The target is the FecR domain-containing protein from Sphingomonadaceae.

Target sequence: MLSFDQAKLADVAAEFNRYNDHKLVIADSNAAAIRIGGTFQASNVQVFARLLRDAYGLRIDRMGDEVTISS

Starting minibinder sequence: SRVLRARARGKRGGEEMEYVLYQDDDGNWYFARESEGFVPAKPPSRDSVTDADLFNMLEALSEMMEDPSLSPEDREEAREAYRGVIAEFRRRQQ

The two are predicted to dock like this:
């Protein structure tokens, strides 16, 4: 489990990338600065990406082994 | 009021754990763990459901929404519960 207290999305993505073959790529500075709080399974990057789309209104684009996140 | 069920894989002794969502007449969502043997007559405190619980519920609900072995009605019920969990995540971010 990964736990964050208002951490920047860029830092959250770096933590997920330590545990997943599919890498999160934060595509713009507005997305990178979004603050994330909560506790998440480290190995389930796909569910986390879906959460970002549905709860935070972010755009999710999957290209091969990369999941690109933008505002 | 309505009761929706979601199942998440638990870490408690490897047992699968089930979460119950309540929607009151005002449309407010409340959560409880059924695996503790209780479904209270009143909605439980939202504070009894952790962030990790909510994330595990999202994982289970995402699987249910795409499970072809479930009826269309069951998949739609899972999608509705998913929206409820998302709404609670958003509330906790404020």
């Amino acid at each position: 489990m990964l736990s964050f207290d208002q951490a920047k999305l860029a830092d959250v993505a770096a933590e997920f990338n330590r545990y997943n073959d599919h890498k999160l790529v934060i595509a713009d500075s507005n997305a990178a600065a979004i603050r994330i709080g909560g506790t998440f399974q480290a190995s389930n990057v796909q569910v986390f990406a879906r959460l970002l789309r549905d709860a935070y209104g972010l755009r999710i684009d999957r290209m091969g082994d990369e999941v690109t996140i933008s505002s | 009021s309505r009761v929706l069920r979601a199942r998440a894989r638990g870490k408690r002794g490897g047992e699968e754990m089930e979460y119950v969502l309540y929607q009151d007449d005002d449309g407010n969502w409340y959560f409880a763990r059924e695996s503790e043997g209780f479904v209270p007559a009143k909605p439980p405190s939202r504070d009894s459901v952790t962030d990790a619980d909510l994330f595990n519920m999202l994982e289970a609900l995402s699987e249910m929404m795409e499970d072809p072995s479930l009826s269309p009605e069951d998949r739609e019920e899972a999608r509705e519960a998913y929206r409820g969990v998302i709404a609670e995540f958003r509330r906790r971010q404020q």

All structures and outcomes here are computed predictions, and none has been tested by experiment.

## Round 1: F55→I

The predicted affinity of the F55→I variant comes out behind that of the starting design, which remains the reference, meaning the best design so far. F55, in the binder's first helix, nestles against target F40, Q41, V47 and F48. With isoleucine, the binder cannot be placed reliably. The side chain is still hydrophobic, but its shorter, branched shape probably cannot cover this patch as a flat ring does.

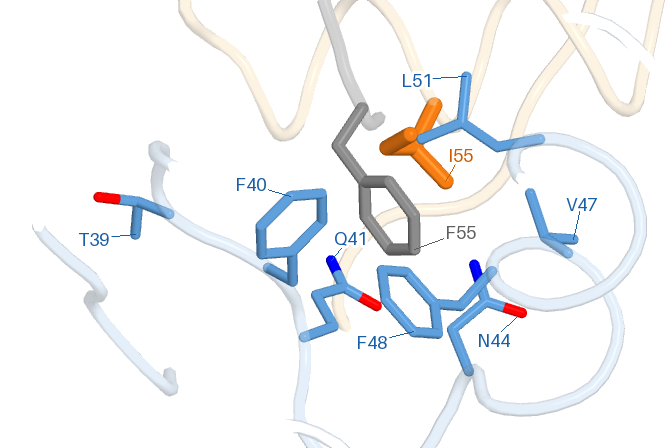
F55→I, with the old side chain in gray, the new one in orange, and target residues including F40, Q41, V47 and F48 in blue. Throughout, dashed lines are the polar contacts of just the one model drawn; the text follows the consensus of the predictions, so the two can differ.

## Round 2: F55→Y

For F55→Y, the model gives severely impaired binding. The ring that lay against target F40 and F48 is retained, yet no trustworthy complex emerges. Since the only addition is a hydroxyl, I suspect the site has either no room for it or no partner to satisfy it.

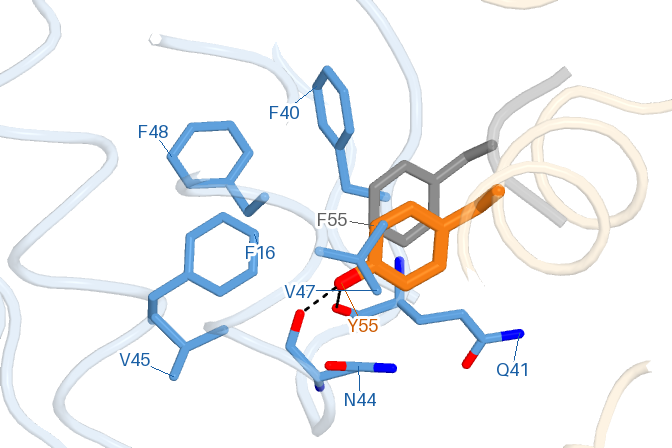
F55→Y, shown with target F16, F40, V47 and F48.

## Round 3: L58→K and I86→P

Together, L58→K and I86→P have a strongly unfavorable predicted effect. In the reference, binder L58 in the first helix touches target L51, while I86 in the second rests on target D54 and A55. The variant has no dependable bound arrangement. Lysine brings charge to a hydrophobic contact and proline tends to break helices, so either could be responsible.

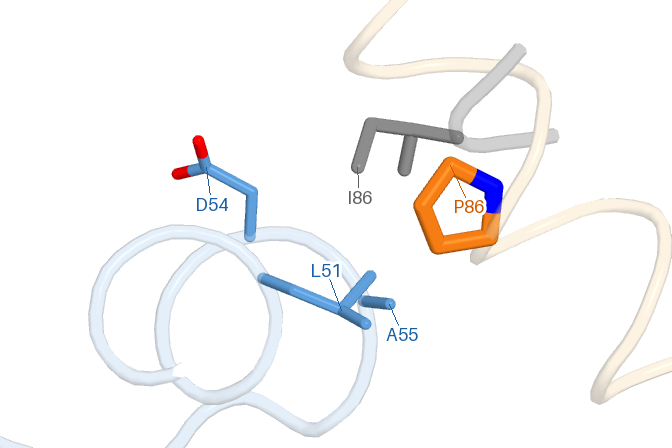
I86→P near target L51, D54 and A55, with the variant superimposed on the reference pose.

## Round 4: D51→N and Y82→K

With D51→N and Y82→K, computed affinity falls far behind the reference. Binder D51, in the first helix, lies against target loop residues G38 and T39. Binder Y82, in the second, lies across target R50 and D54 and hydrogen-bonds to the latter. A lysine might pair with D54, but it lacks the ring and could be repelled by R50. The variant's placement is too uncertain to check this, and the two effects cannot be separated.

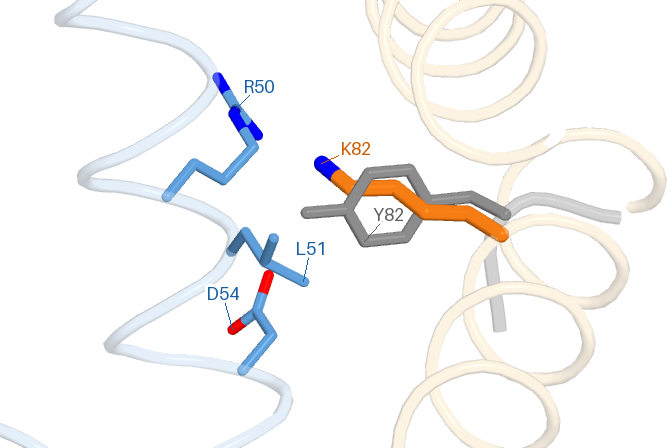
Y82→K near target R50, L51 and D54, with the variant superimposed on the reference pose.

## Round 5: Q93→H

The model predicts improved binding for Q93→H, which becomes the reference. At the end of the binder's second helix, glutamine hydrogen-bonds to target Y56 and the backbone of G37. Histidine trades these for a backbone hydrogen bond with target Q6 and lies against G37 and G38. Next door, binder Q94 gains contact with target Y56 and a hydrogen bond to the A55 backbone. Glycines leave the main chain exposed, which may suit a flat ring, though the gain could also come through Q94.

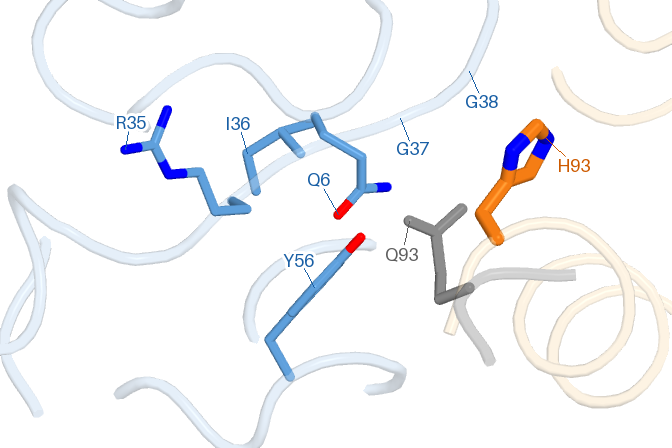
Q93→H, shown with target Q6, G37, G38 and Y56.

## Round 6: S62→Y

S62→Y is about neutral for predicted binding and is not kept. Serine, in the binder's first helix, touches target R50 and hydrogen-bonds to it. Tyrosine keeps the contact without the bond, and R50 also loses its salt bridge to binder E66 and its contact with binder Y82. The new ring may simply make up for what it displaces.

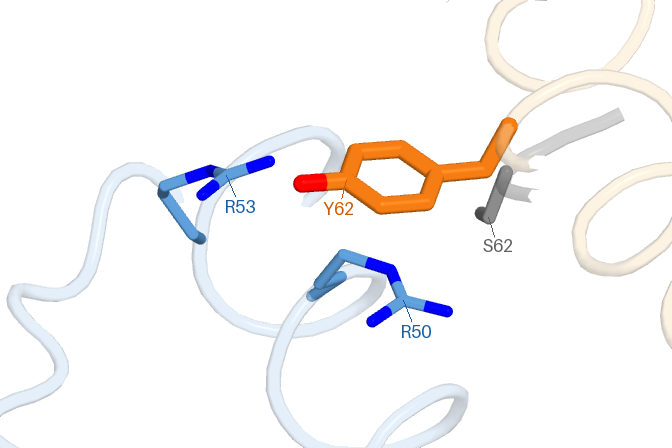
S62→Y, shown with target R50 and R53.

## Round 7: D51→V and E66→Y

The variant carrying D51→V and E66→Y trails the reference badly in predicted affinity. Binder D51 had touched target T39, and E66, farther along the first helix, had paired with target R50. No reliable complex is found. Tyrosine cannot form that salt bridge, but the bridge also vanished in round 6 at no net cost, so I would not assume it explains this result.

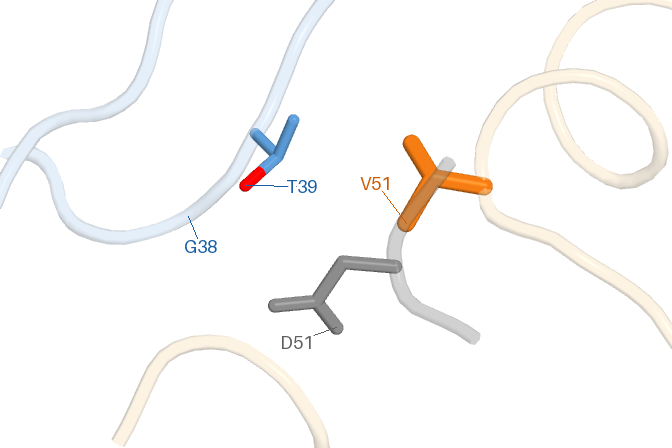
D51→V, shown with target G38 and T39.

## Round 8: Y82→M

Modelling Y82→M gives greatly weakened binding. Methionine still reaches target R50 but loses both the contact and the hydrogen bond with D54. Binder L58 picks up target V47, while binder D51 and E66 let go of target T39 and R50, respectively. A flexible hydrophobic chain seems a poor replacement for a rigid ring that spans this stretch of target helix and presents a hydroxyl to D54.

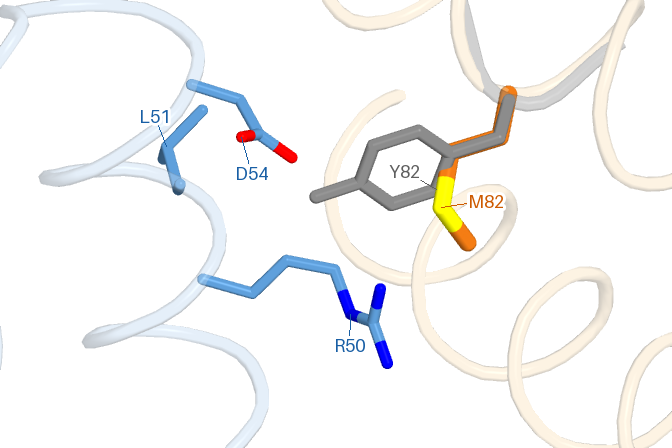
Y82→M, shown with target R50, L51 and D54.

## Round 9: E59→R

The computed effect of E59→R is strongly unfavorable. This glutamate in the binder's first helix hydrogen-bonds to target N44 and leans on V47. With arginine the docking is uncertain, so there are no new contacts to read. Arginine is longer, oppositely charged and a donor where glutamate is an acceptor, all of which could spoil the fit to N44.

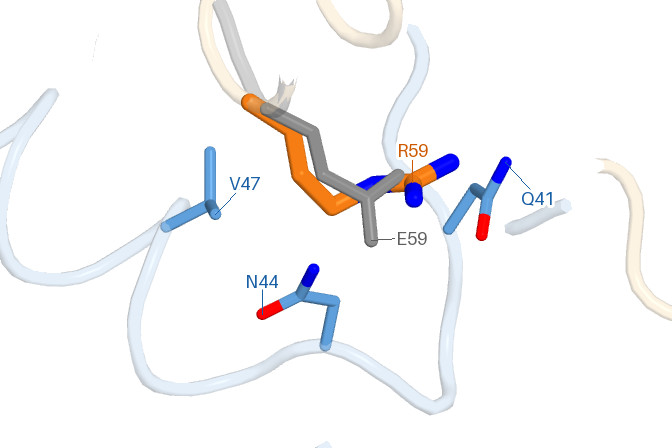
E59→R near target Q41, N44 and V47, with the variant superimposed on the reference pose.

## Round 10: E59→T

Set against the reference, E59→T comes out behind in predicted affinity. Threonine only grazes target N44 and V47, and the hydrogen bond is gone. Elsewhere, binder D51, E66 and H93 lose their contacts with target T39, R50 and G38, respectively. Threonine is polar but probably too short, suggesting that reach matters here as well as chemistry.

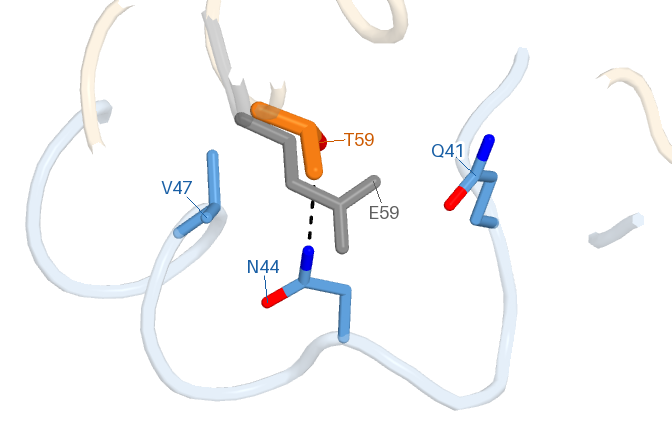
E59→T, shown with target Q41, N44 and V47.

## Round 11: F55→E and E59→L

For F55→E with E59→L, the model returns much poorer binding. The binder's new E55 hydrogen-bonds to the side chain and backbone of target Q41 but no longer touches F40, N44 or F48. Binder L59 keeps target V47 and loses the bond to N44. Elsewhere, binder D51 gains a hydrogen bond to the target backbone and Q94 loses one. The new polar bonds apparently cannot repay the lost interactions, though neither substitution can be blamed alone.

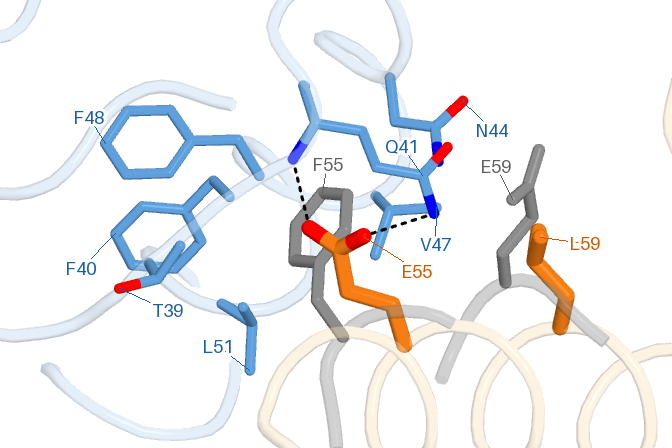
F55→E and E59→L, shown with target F40, Q41, N44, V47 and F48.

## Round 12: N56→R and F89→Y

The pair N56→R and F89→Y is favorable for predicted binding, and both enter the reference. In the binder's first helix, N56 had hydrogen-bonded to target Q41, whereas arginine finds no lasting partner. In the second helix, Y89 keeps phenylalanine's contacts with target F40, L51, A55 and Y56 and adds hydrogen bonds to Y56 and the G37 backbone. Binder E59 also settles against target N44. Tyrosine looks the likelier contributor, since its hydroxyl finds partners at the rim of a hydrophobic site, but no variant isolates it.

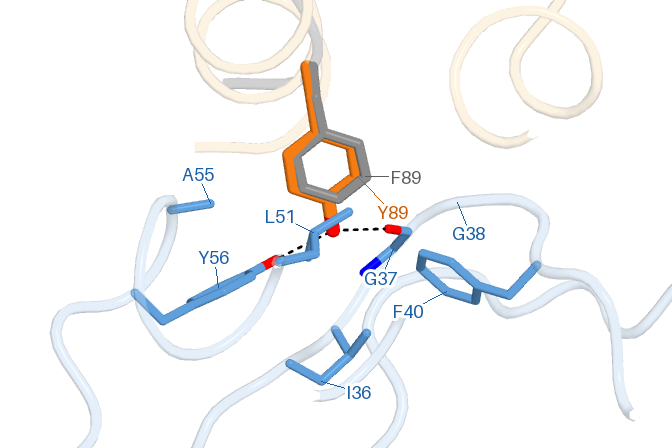
F89→Y, shown with target G37, F40, L51, A55 and Y56.

## Round 13: R83→F

The R83→F variant comes out ahead in computed affinity and becomes the reference. Arginine at this position in the binder's second helix makes no persistent contact, while phenylalanine rests against target D54. The ring may extend the surface already covered by binder Y82 and I86. An aspartate is not an obvious partner for phenylalanine, however, so the contact explains the gain only partly.

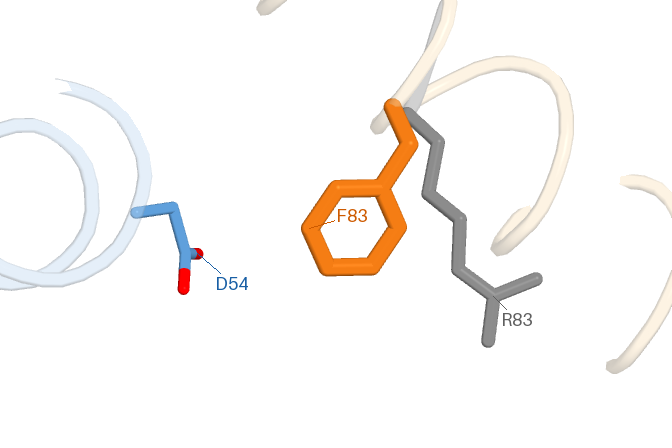
R83→F, shown with target D54.

## Round 14: Y82→Q

The prediction for Y82→Q is sharply reduced binding. Glutamine merely brushes target R50 and D54 and does not reproduce tyrosine's hydrogen bond. Binder F83 also loses target D54, and binder Q94 its bond to target A55, although binder S62 gains one to R50. Taken with the methionine result, this suggests that neither polarity nor hydrophobicity alone replaces the tyrosine.

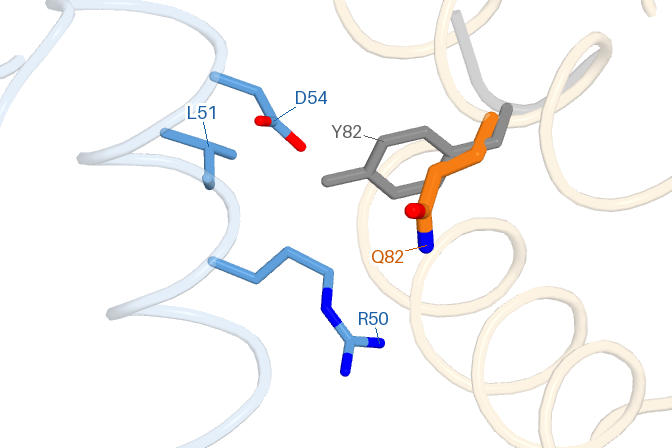
Y82→Q, shown with target R50, L51 and D54.

## Round 15: K11→A and E66→H

Combining K11→A and E66→H is unfavorable for modelled binding. K11, in a binder loop, only skims target Q41 and S43, and alanine makes no stable contact. Histidine gives up E66's salt bridge to target R50 without replacing it. Binder S62 also loses R50, and binder F55 and E59 no longer press against target N44. This wider loosening may matter more than the bridge itself, but it cannot be assigned to either substitution.

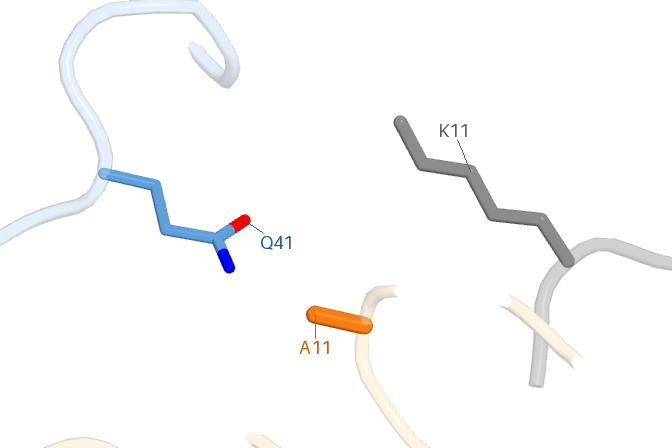
K11→A near target Q41, with the old binder superimposed on the new pose.

## Round 16: L58→Y

In predicted affinity, L58→Y lands far behind the reference. Leucine touches only target L51, whereas tyrosine reaches V47, R50 and L51 and hydrogen-bonds to D54 and the backbone of R50 and L51. Meanwhile, binder E59 loses its packing with target N44, and binder S62 and E66 lose target R50. My reading is that the larger ring wedges into the interface at its neighbors' expense.

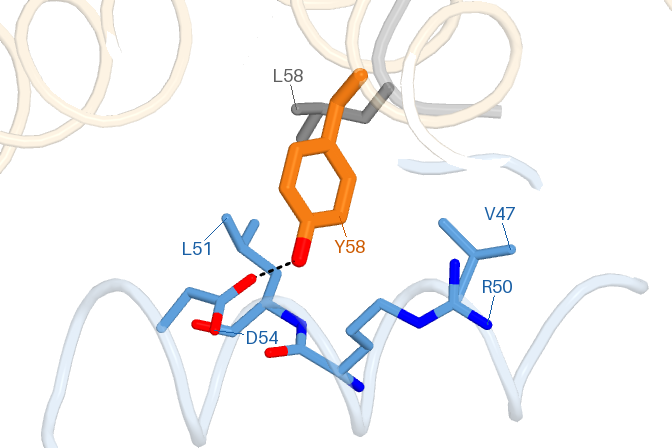
L58→Y, shown with target V47, R50, L51 and D54.

## The final design

The best design is the reference from round 13, carrying N56→R, R83→F, F89→Y and Q93→H. It is predicted to bind far better than the starting design, and its interface is modelled with confidence.

Final sequence: SRVLRARARGKRGGEEMEYVLYQDDDGNWYFARESEGFVPAKPPSRDSVTDADLFRMLEALSEMMEDPSLSPEDREEAREAYFGVIAEYRRRHQ

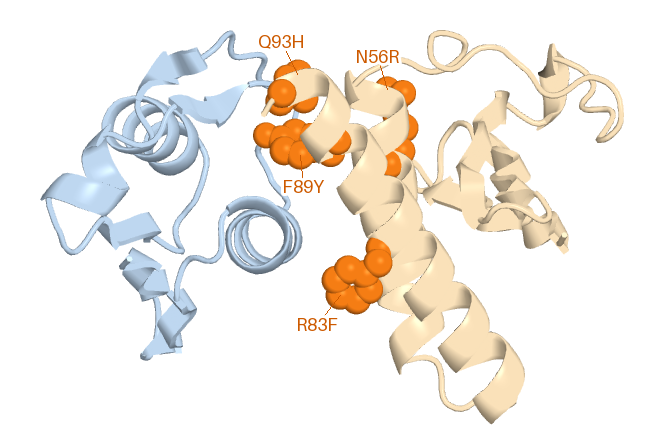
The final complex, with the target in pale blue, the binder in pale orange and the side chains that differ from the start as orange spheres.

## What this target wants

The predictions favor two binder helices covering the hydrophobic surface around target F40, V47, F48 and L51, with hydrogen bonds at its edges. On the first helix, they prefer phenylalanine at 55, a modest aliphatic side chain such as leucine at 58, and glutamate at 59 to reach target N44. The salt bridge from binder E66 to target R50 is present in the best design, but its own worth is unresolved.

On the second helix, they favor tyrosine at 82 to span target R50 and D54, phenylalanine at 83, and histidine at 93 against target G37 and G38. Tyrosine at 89 appears to join hydrophobic contact with hydrogen bonding, though it was tested only alongside N56→R. Binder D51 and I86 were likewise changed only in pairs, all predicted to bind much worse, so keeping them is the cautious choice.

The predictions argue against isoleucine or tyrosine at 55, a bulky ring at 58, a short or positive side chain at 59, and removing the ring at 82. Charge in the hydrophobic center and proline within a contact helix are also suspect. Added contacts seem to pay only when the existing core stays in place.